Client: The target is a metal-binding protein from Aquificota, possibly just one domain of it: MKYRKKGIKKEHHIIEEGEQLLNELVKNRLVKSVIPGRIKTTPKGKPGNPRLTYQYDTKSGAKLLLKKGSTVQEVFVITDDRESLRKFIEERFKS

The starting antibody Fv is: VH: EVQLQQSGAELVKAGASVKLSCPASGLTSTRYQWHWVKQRPEQGLEWIGRIDPRDGETKFDPKFQGKATITADTSSNTAYLQLSSLTSEDTAVYYCARGLGSSMDYWGQGTTLTVSS VL: DIQMTQSSSSFSVSLGDRVTITCKATEDIFPLLAWYQQKPGSAPRLLISGASNLETGVPSRFSGSGSGKDYTLSITSLQTEDVATYYCQQGIGYSPTFGGGTKLEIK

A model of the two together, with the target as the first chain:
Amino acid sequence: MKYRKKGIKKEHHIIEEGEQLLNELVKNRLVKSVIPGRIKTTPKGKPGNPRLTYQYDTKSGAKLLLKKGSTVQEVFVITDDRESLRKFIEERFKS
Amino acid sequence: EVQLQQSGAELVKAGASVKLSCPASGLTSTRYQWHWVKQRPEQGLEWIGRIDPRDGETKFDPKFQGKATITADTSSNTAYLQLSSLTSEDTAVYYCARGLGSSMDYWGQGTTLTVSS
Amino acid sequence: DIQMTQSSSSFSVSLGDRVTITCKATEDIFPLLAWYQQKPGSAPRLLISGASNLETGVPSRFSGSGSGKDYTLSITSLQTEDVATYYCQQGIGYSPTFGGGTKLEIK
């Protein structure tokens, strides 16, 4: 059985408290950097628990969609410990 | 205890090159990148560049492209900054630092470089 | 390239004061902001990471806040050992940049 690559086809949830999440990731030593992406003016997706999208780049960590008023800001969280980042975000939003 | 014990002061003629060293002790984790930071007299801090000791990847501020070279030797836990074609504008204190994330957790004492005509 | 501006280059302050130092970025930095303290003749010391995360060993009278482009470092009940220059630093992407610094001087 072959596993599919993670992250590209998953629905993205819009994170309403994105700056709080980023602060928590920094505090837990999970952020090497953050790279801003596109601003989406008519975002698709829904508020709720984020689903991680792992890029296939060995240095990528997670693509997050952060609410900014009526728009959504993409950010790419870069990490040197992808597994710990995944576990942290999954646990943070498990409920 | 983490210590970054930088090499001693240098007096070098304009046009020459110099290689500064930053041996570290008490921190063997390769998660910590090496950074170099310049501070001219009575001026602020300028980031020069960094090296990731895990894969040797470097990044530089565009102002230092072609001026600075950063290397690391994991066996000696030491980073180096080489500066070429020195001018009076290169007279400064040079700090090495180590950072895990977006900030620089541990700093060396600095190396004073004086460039004479 | 993201520029960091500290609008005041120096403050005259009194012991016991609450002091607020500001830092403004040209772009949103998703609070990837660090604050450093530097005393004359010494290397910088990391005080705060991620805009608000106080580093181990830093006195609790120091705090940081902010979001977007605008950030502050606060010192409550200023002590003599707090006389120093303070720098902010953004950590977006791979090219950090520093603010110009704010020097505290006792009246």
């Amino acid at each position: 059985m072959k596993y599919r690559k993670k992250g590209i086809k998953k629905e993205h949830h819009i994170i309403e408290e994105g700056e709080q999440l980023l602060n928590e990731l920094v505090k837990n030593r999970l952020v090497k950097s953050v790279i801003p992406g596109r601003i989406k003016t008519t975002p698709k997706g829904k508020p709720g628990n984020p689903r991680l999208t792992y890029q296939y780049d060995t240095k990528s960590g997670a693509k997050l969609l952060l609410k900014k008023g009526s728009t959504v800001q993409e950010v790419f969280v870069i990490t040197d410990d992808r597994e710990s980042l995944r576990k942290f975000i999954e646990e943070r939003f498990k409920s | 205890e983490v210590q970054l014990q930088q090499s001693g002061a240098e007096l070098v003629k304009a046009g020459a090159s110099v290689k500064l060293s930053c041996p570290a002790s008490g921190l063997t984790s390769t998660r910590y990148q090496w950074h170099w930071v310049k501070q001219r007299p009575e001026q602020g801090l300028e980031w020069i560049g960094r090296i990731d000791p895990r894969d040797g990847e470097t990044k530089f501020d565009p102002k230092f492209q072609g001026k600075a070279t950063i290397t690391a030797d994991t066996s000696s836990n030491t980073a180096y900054l080489q500066l070429s074609s020195l001018t009076s504008e290169d007279t400064a204190v040079y700090y090495c630092a180590r950072g895990l994330g977006s900030s620089m957790d541990y700093w060396g004492q600095g190396t004073t470089l004086t460039v004479s005509s | 390239d993201i520029q960091m501006t500290q609008s005041s280059s120096s403050f005259s302050v009194s012991l016991g004061d609450r002091v607020t130092i500001t830092c403004k970025a040209t772009e949103d930095i998703f609070p990837l902001l660090a604050w450093y303290q530097q005393k004359p003749g010494s290397a910088p010391r990391l005080l705060i990471s991620g805009a608000s995360n106080l580093e181990t060993g830093v006195p609790s009278r120091f705090s940081g806040s902010g979001s977007g482009k605008d950030y502050t470092l606060s010192i409550t009940s200023l002590q003599t050992e707090d006389v120093a220059t303070y720098y902010c630093q953004q950590g977006i992407g791979y090219s950090p940049t520093f603010g110009g610094g704010t020097k505290l001087e006792i009246k």

Consultant: All structures and binding effects here are computed, and none has been tested by experiment.

Client: Numbering each chain sequentially, what does heavy-chain Q33F do?

Consultant: Predicted binding is improved. In CDR-H1, Q33 only grazes target K32, whereas phenylalanine rests against it, plausibly because a flat ring suits lysine's long hydrocarbon stem. Heavy-chain D52 loses its salt bridge to K32, but heavy-chain R31 and L100 gain backbone hydrogen bonds with that residue. This mutant becomes the running best.

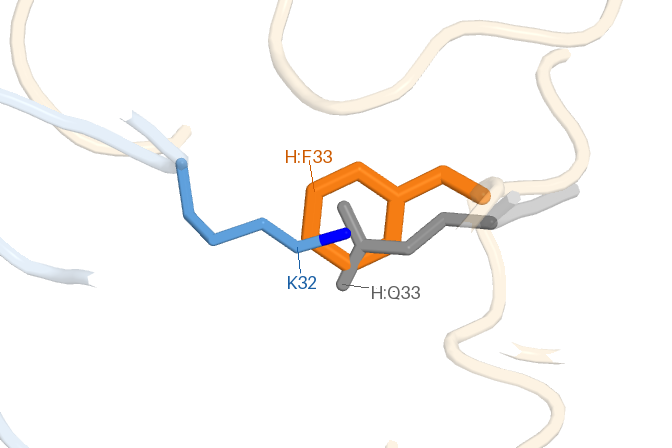
Heavy-chain Q33F beside target K32, with the old side chain gray, the new one orange and target residues blue. Dashes in these pictures mark polar contacts in a single prediction; the text follows the consensus of the predictions, so the two can differ.

Client: What about light-chain F30R?

Consultant: It is a much poorer predicted binder. The CDR-L1 phenylalanine lies against target P36, Q73 and V75, and with arginine the antibody cannot be placed reliably. A positive charge probably suits this partly nonpolar patch badly, especially near target K68.

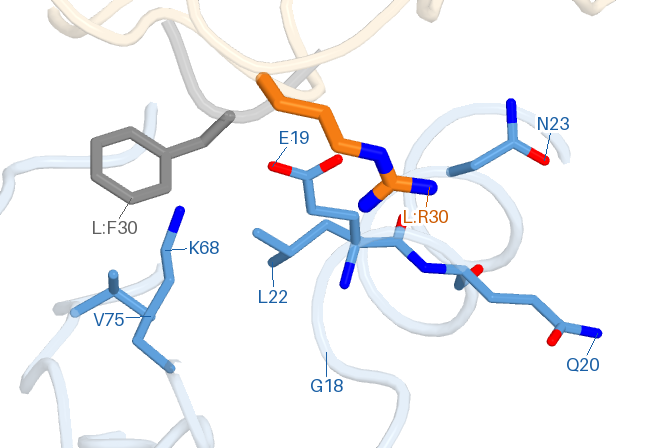
Light-chain F30R overlaid on the earlier pose, near target E19, L22, K68 and V75.

Client: And light-chain F30R/G93K?

Consultant: Predicted binding is greatly reduced, with no dependable model of the complex. Besides removing the ring, this changes a CDR-L3 glycine whose backbone hydrogen-bonds to target S33 and V34. F30R is already damaging alone, so the lysine's share is unclear.

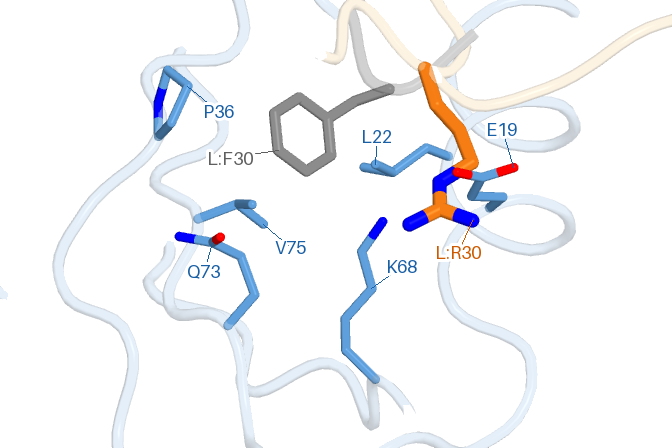
Light-chain F30R overlaid on the earlier pose, near target P36, K68, Q73 and V75.

Client: Suppose light-chain G93K comes with heavy-chain S102G.

Consultant: That mutant is also a far poorer predicted binder, and its placement is uncertain. S102, in CDR-H3, only brushes target K32, so G93 has more contacts at stake, but the pair cannot separate the effects.

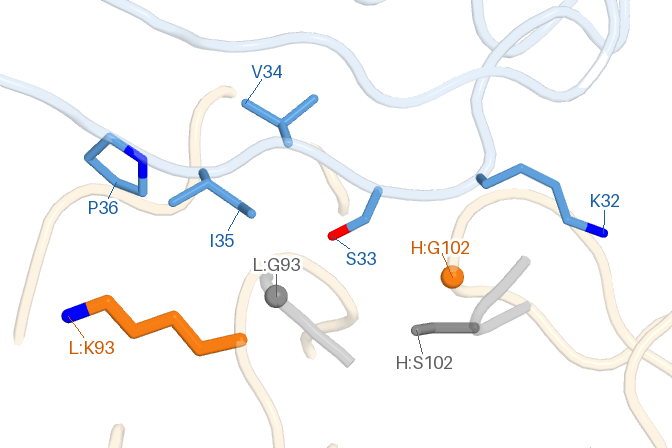
Light-chain G93K and heavy-chain S102G overlaid on the earlier pose, by target K32 through P36.

Client: What does light-chain G93K do alone?

Consultant: Predicted binding is sharply reduced, so this mutation suffices for a large loss. No trustworthy pose emerges. Glycine likely lets the loop approach the target strand at S33 and V34 closely, and a long side chain may hinder that fit.

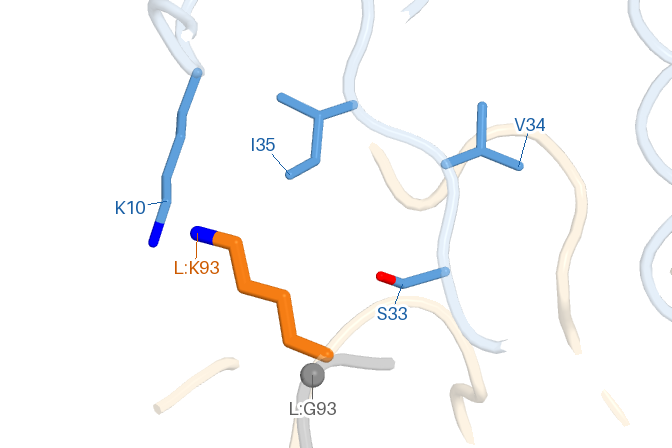
Light-chain G93K with target K10, S33, V34 and I35.

Client: How does heavy-chain F33Y fare?

Consultant: Predicted binding is reduced. Tyrosine still lies against target K32, but the surroundings shift. Heavy-chain D52 regains its salt bridge to K32, and heavy-chain G101 pairs with the backbone of target V31. Meanwhile, heavy-chain R31 loses its salt bridge to target D80, heavy-chain L100 loses its hydrogen bond to K32, and light-chain F30 trades target V75 for K68. These mixed changes don't clearly explain the added hydroxyl's cost. F33 stays.

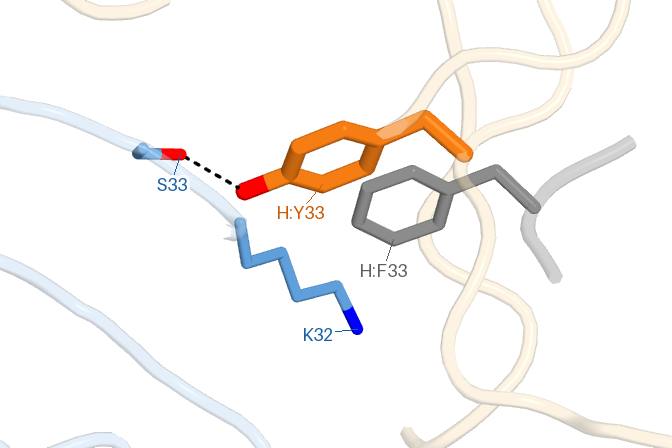
Heavy-chain F33Y beside target K32 and S33.

Client: And heavy-chain R31P?

Consultant: It makes a far poorer predicted binder, with no reliable docking. This CDR-H1 arginine forms a salt bridge with target D80 and hydrogen bonds involving R29 and K32. Proline removes the charge, lacks a backbone NH and constrains the loop, any of which could matter.

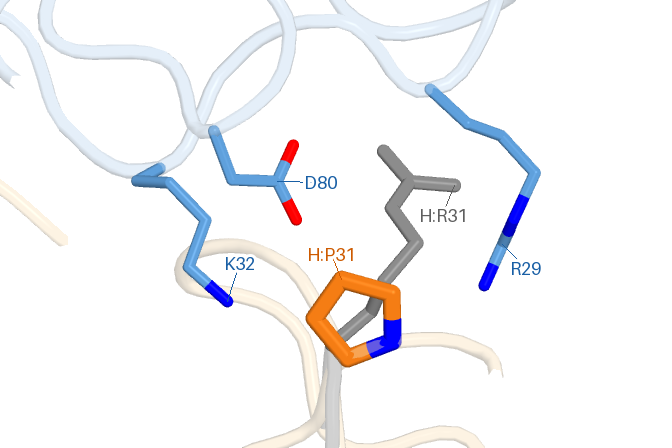
Heavy-chain R31P overlaid on the earlier pose, near target R29, K32 and D80.

Client: What happens with light-chain S52K?

Consultant: Predicted binding is reduced. The CDR-L2 serine hydrogen-bonds to N23 on a target helix, while lysine merely leans on it. Neighboring light-chain N53 also loses its bond to the N23 backbone. A short polar group seems the better fit, so S52 stays.

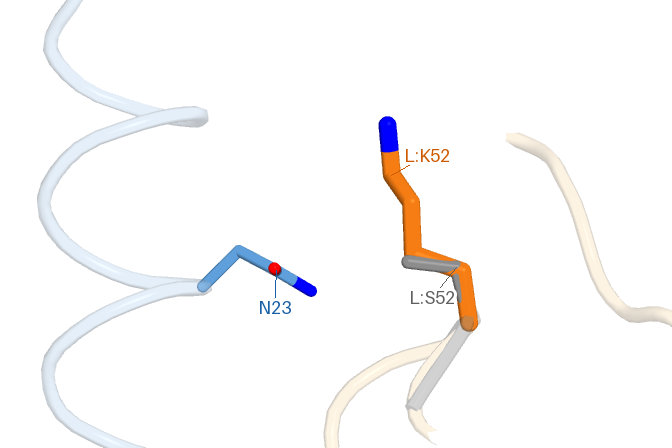
Light-chain S52K beside target N23.

Client: How about heavy-chain G101Q with light-chain G50F?

Consultant: Together they give a better predicted binder. In CDR-H3, G101 scarcely reaches target V31 and K32, whereas Q101 pairs backbone to backbone with K32 and sits against S33. In CDR-L2, F50 exchanges glycine's backbone hydrogen bond to target N23 for packing against L22 and N23, plausibly covering exposed helix surface.

Elsewhere, heavy-chain R31 switches its salt bridge from target D80 to D81 and loses its hydrogen bonds with R29 and K32, while heavy-chain T30 and D52 engage K32. Neither mutation can take sole credit, and both join F33 in the running best.

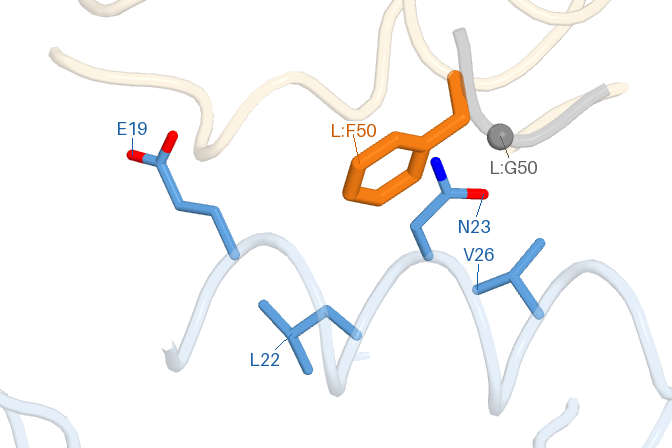
Light-chain G50F beside target E19, L22, N23 and V26.

Client: What does light-chain F30R/G93K do in this background?

Consultant: Predicted binding is greatly reduced. Here F30 rests on target K68 and Q73, and G93 pairs with the V34 backbone. The mutant has no convincing pose, and arginine beside K68 may again be unfavorable.

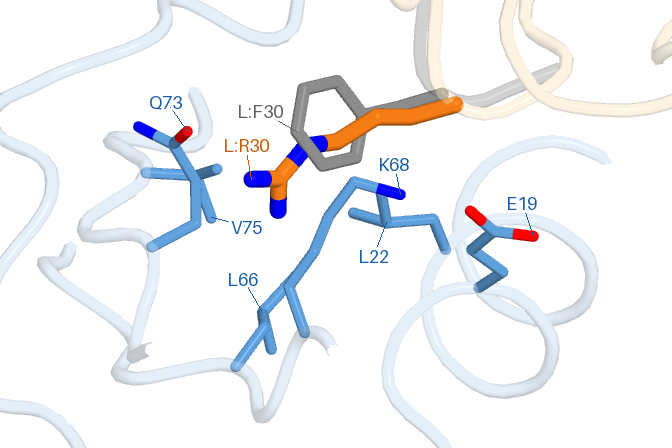
Light-chain F30R overlaid on the earlier pose, near target L22, K68, Q73 and V75.

Client: And heavy-chain R54K/Q101G?

Consultant: Predicted binding is essentially unchanged. In CDR-H2, lysine keeps arginine's salt bridge to target D80, though not its packing or its hydrogen bond to the backbone. G101 pairs with the backbone of target V31 instead of K32 and gives up the S33 contact. This suggests the glutamine is dispensable, although the mutations could offset each other. The running best keeps R54 and Q101.

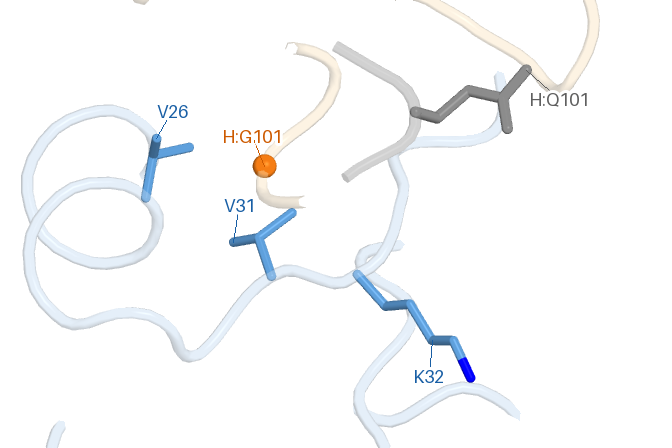
Heavy-chain Q101G, with the earlier binder overlaid on the new pose, near target V26, V31 and K32.

Client: What about light-chain G93K alone on the current running best?

Consultant: It is a poorer predicted binder, though the loss is milder than before. Lysine reaches target P36, and heavy-chain Q101 picks up contacts with V34. However, light-chain position 93 no longer pairs with the V34 backbone, and light-chain Y94 leaves target I35. The new contacts apparently don't make up for that close fit along the strand.

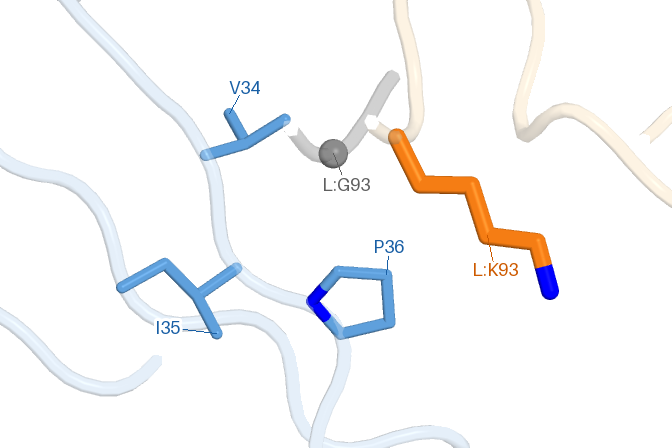
Light-chain G93K beside target V34, I35 and P36.

Client: And light-chain F50G/G93K?

Consultant: Predicted binding is reduced drastically, and no pose is dependable. This differs from the previous mutant only in lacking F50, so the ring's contact with target L22 and N23 appears to support the complex, at least when light-chain K93 is present.

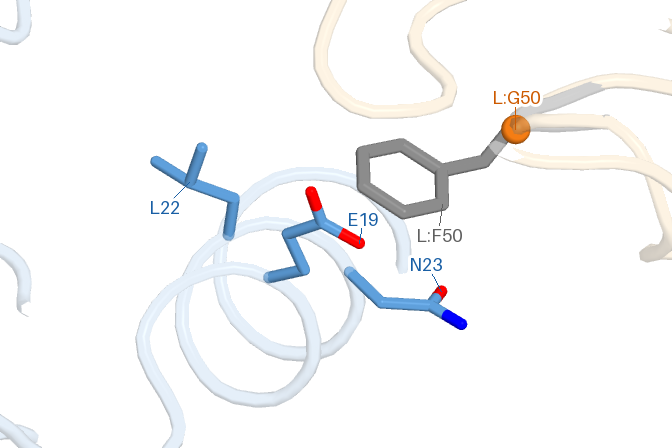
Light-chain F50G overlaid on the earlier pose, near target E19, L22 and N23.

Client: How does light-chain N53R/Y94K turn out?

Consultant: It is a much poorer predicted binder, without a credible placement. N53, in CDR-L2, hydrogen-bonds to target N23, and Y94, in CDR-L3, covers target I35. Arginine could be repelled by nearby target K27 and R29, and lysine may cover isoleucine poorly, but either mutation could be responsible.

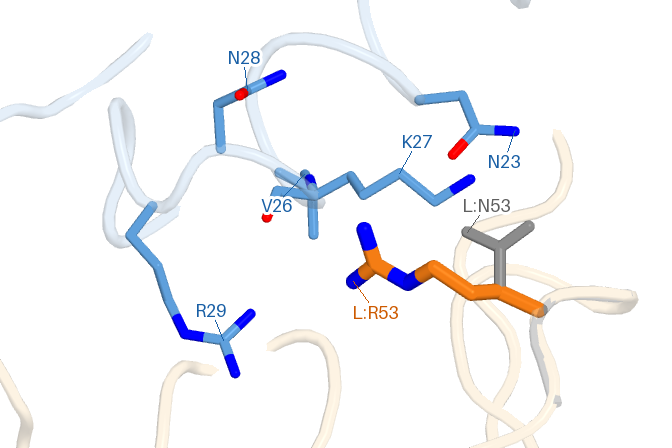
Light-chain N53R overlaid on the earlier pose, near target N23, K27 and R29.

Client: What about light-chain G93I/Y94F?

Consultant: Predicted binding is greatly reduced. F94 still contacts target I35, but I93 loses the backbone pairing with V34 and only skims target H12. Bulk at position 93 is the likelier cause, consistent with the lysine mutants, though the missing tyrosine hydroxyl may contribute.

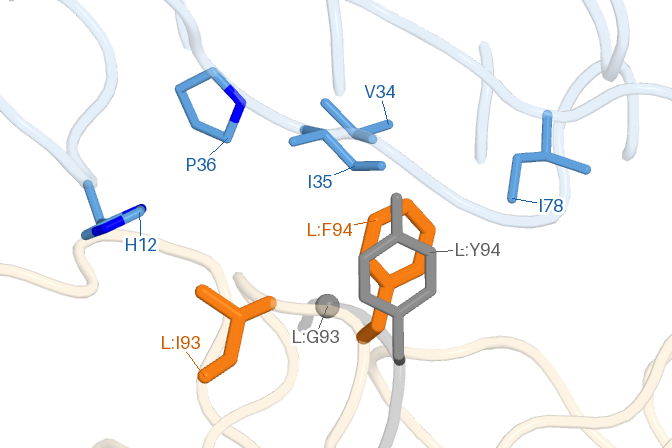
Light-chain G93I/Y94F with target H12, V34, I35, P36 and I78.

Client: Which design comes out best overall?

Consultant: The one with heavy-chain Q33F/G101Q and light-chain G50F. It is a far better predicted binder than the start, although confidence in its modeled interface is only moderate.

Its sequence is: VH: EVQLQQSGAELVKAGASVKLSCPASGLTSTRYFWHWVKQRPEQGLEWIGRIDPRDGETKFDPKFQGKATITADTSSNTAYLQLSSLTSEDTAVYYCARGLQSSMDYWGQGTTLTVSS VL: DIQMTQSSSSFSVSLGDRVTITCKATEDIFPLLAWYQQKPGSAPRLLISFASNLETGVPSRFSGSGSGKDYTLSITSLQTEDVATYYCQQGIGYSPTFGGGTKLEIK

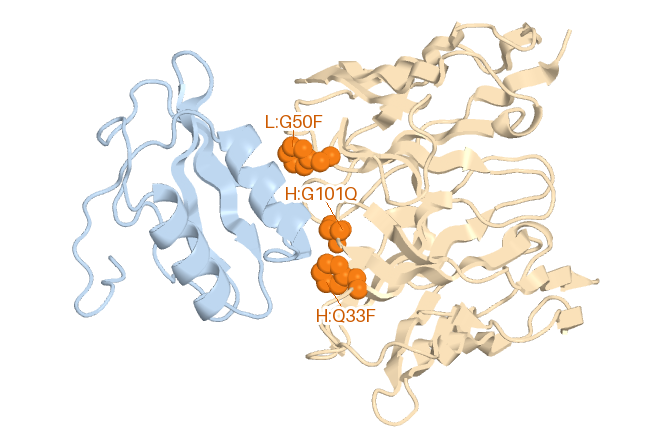
The final complex, with the target pale blue, the binder pale orange and side chains that differ from the start as orange spheres.

Client: So what does this target want from a binder?

Consultant: The predictions favor a close fit along the target strand from K32 to P36, with phenylalanine at heavy-chain 33 against K32 and glycine at light-chain 93 for backbone pairing with V34. Light-chain Y94 covers I35, though its own contribution is not isolated. They also favor rings at light-chain 30, by target K68 and Q73, and at light-chain 50, over L22 and N23, with short polar side chains at light-chain 52 and perhaps 53 beside N23.

Positive charge appears useful at heavy-chain 31 and 54, facing target D80 and D81, while heavy-chain D52 and D105 meet target K32 and R29. Heavy-chain 101 seems to accept glutamine or glycine. The predictions argue against bulk at light-chain 93, arginine at light-chain 30, lysine at light-chain 52, the light-chain N53R/Y94K pair, proline at heavy-chain 31 and tyrosine at heavy-chain 33.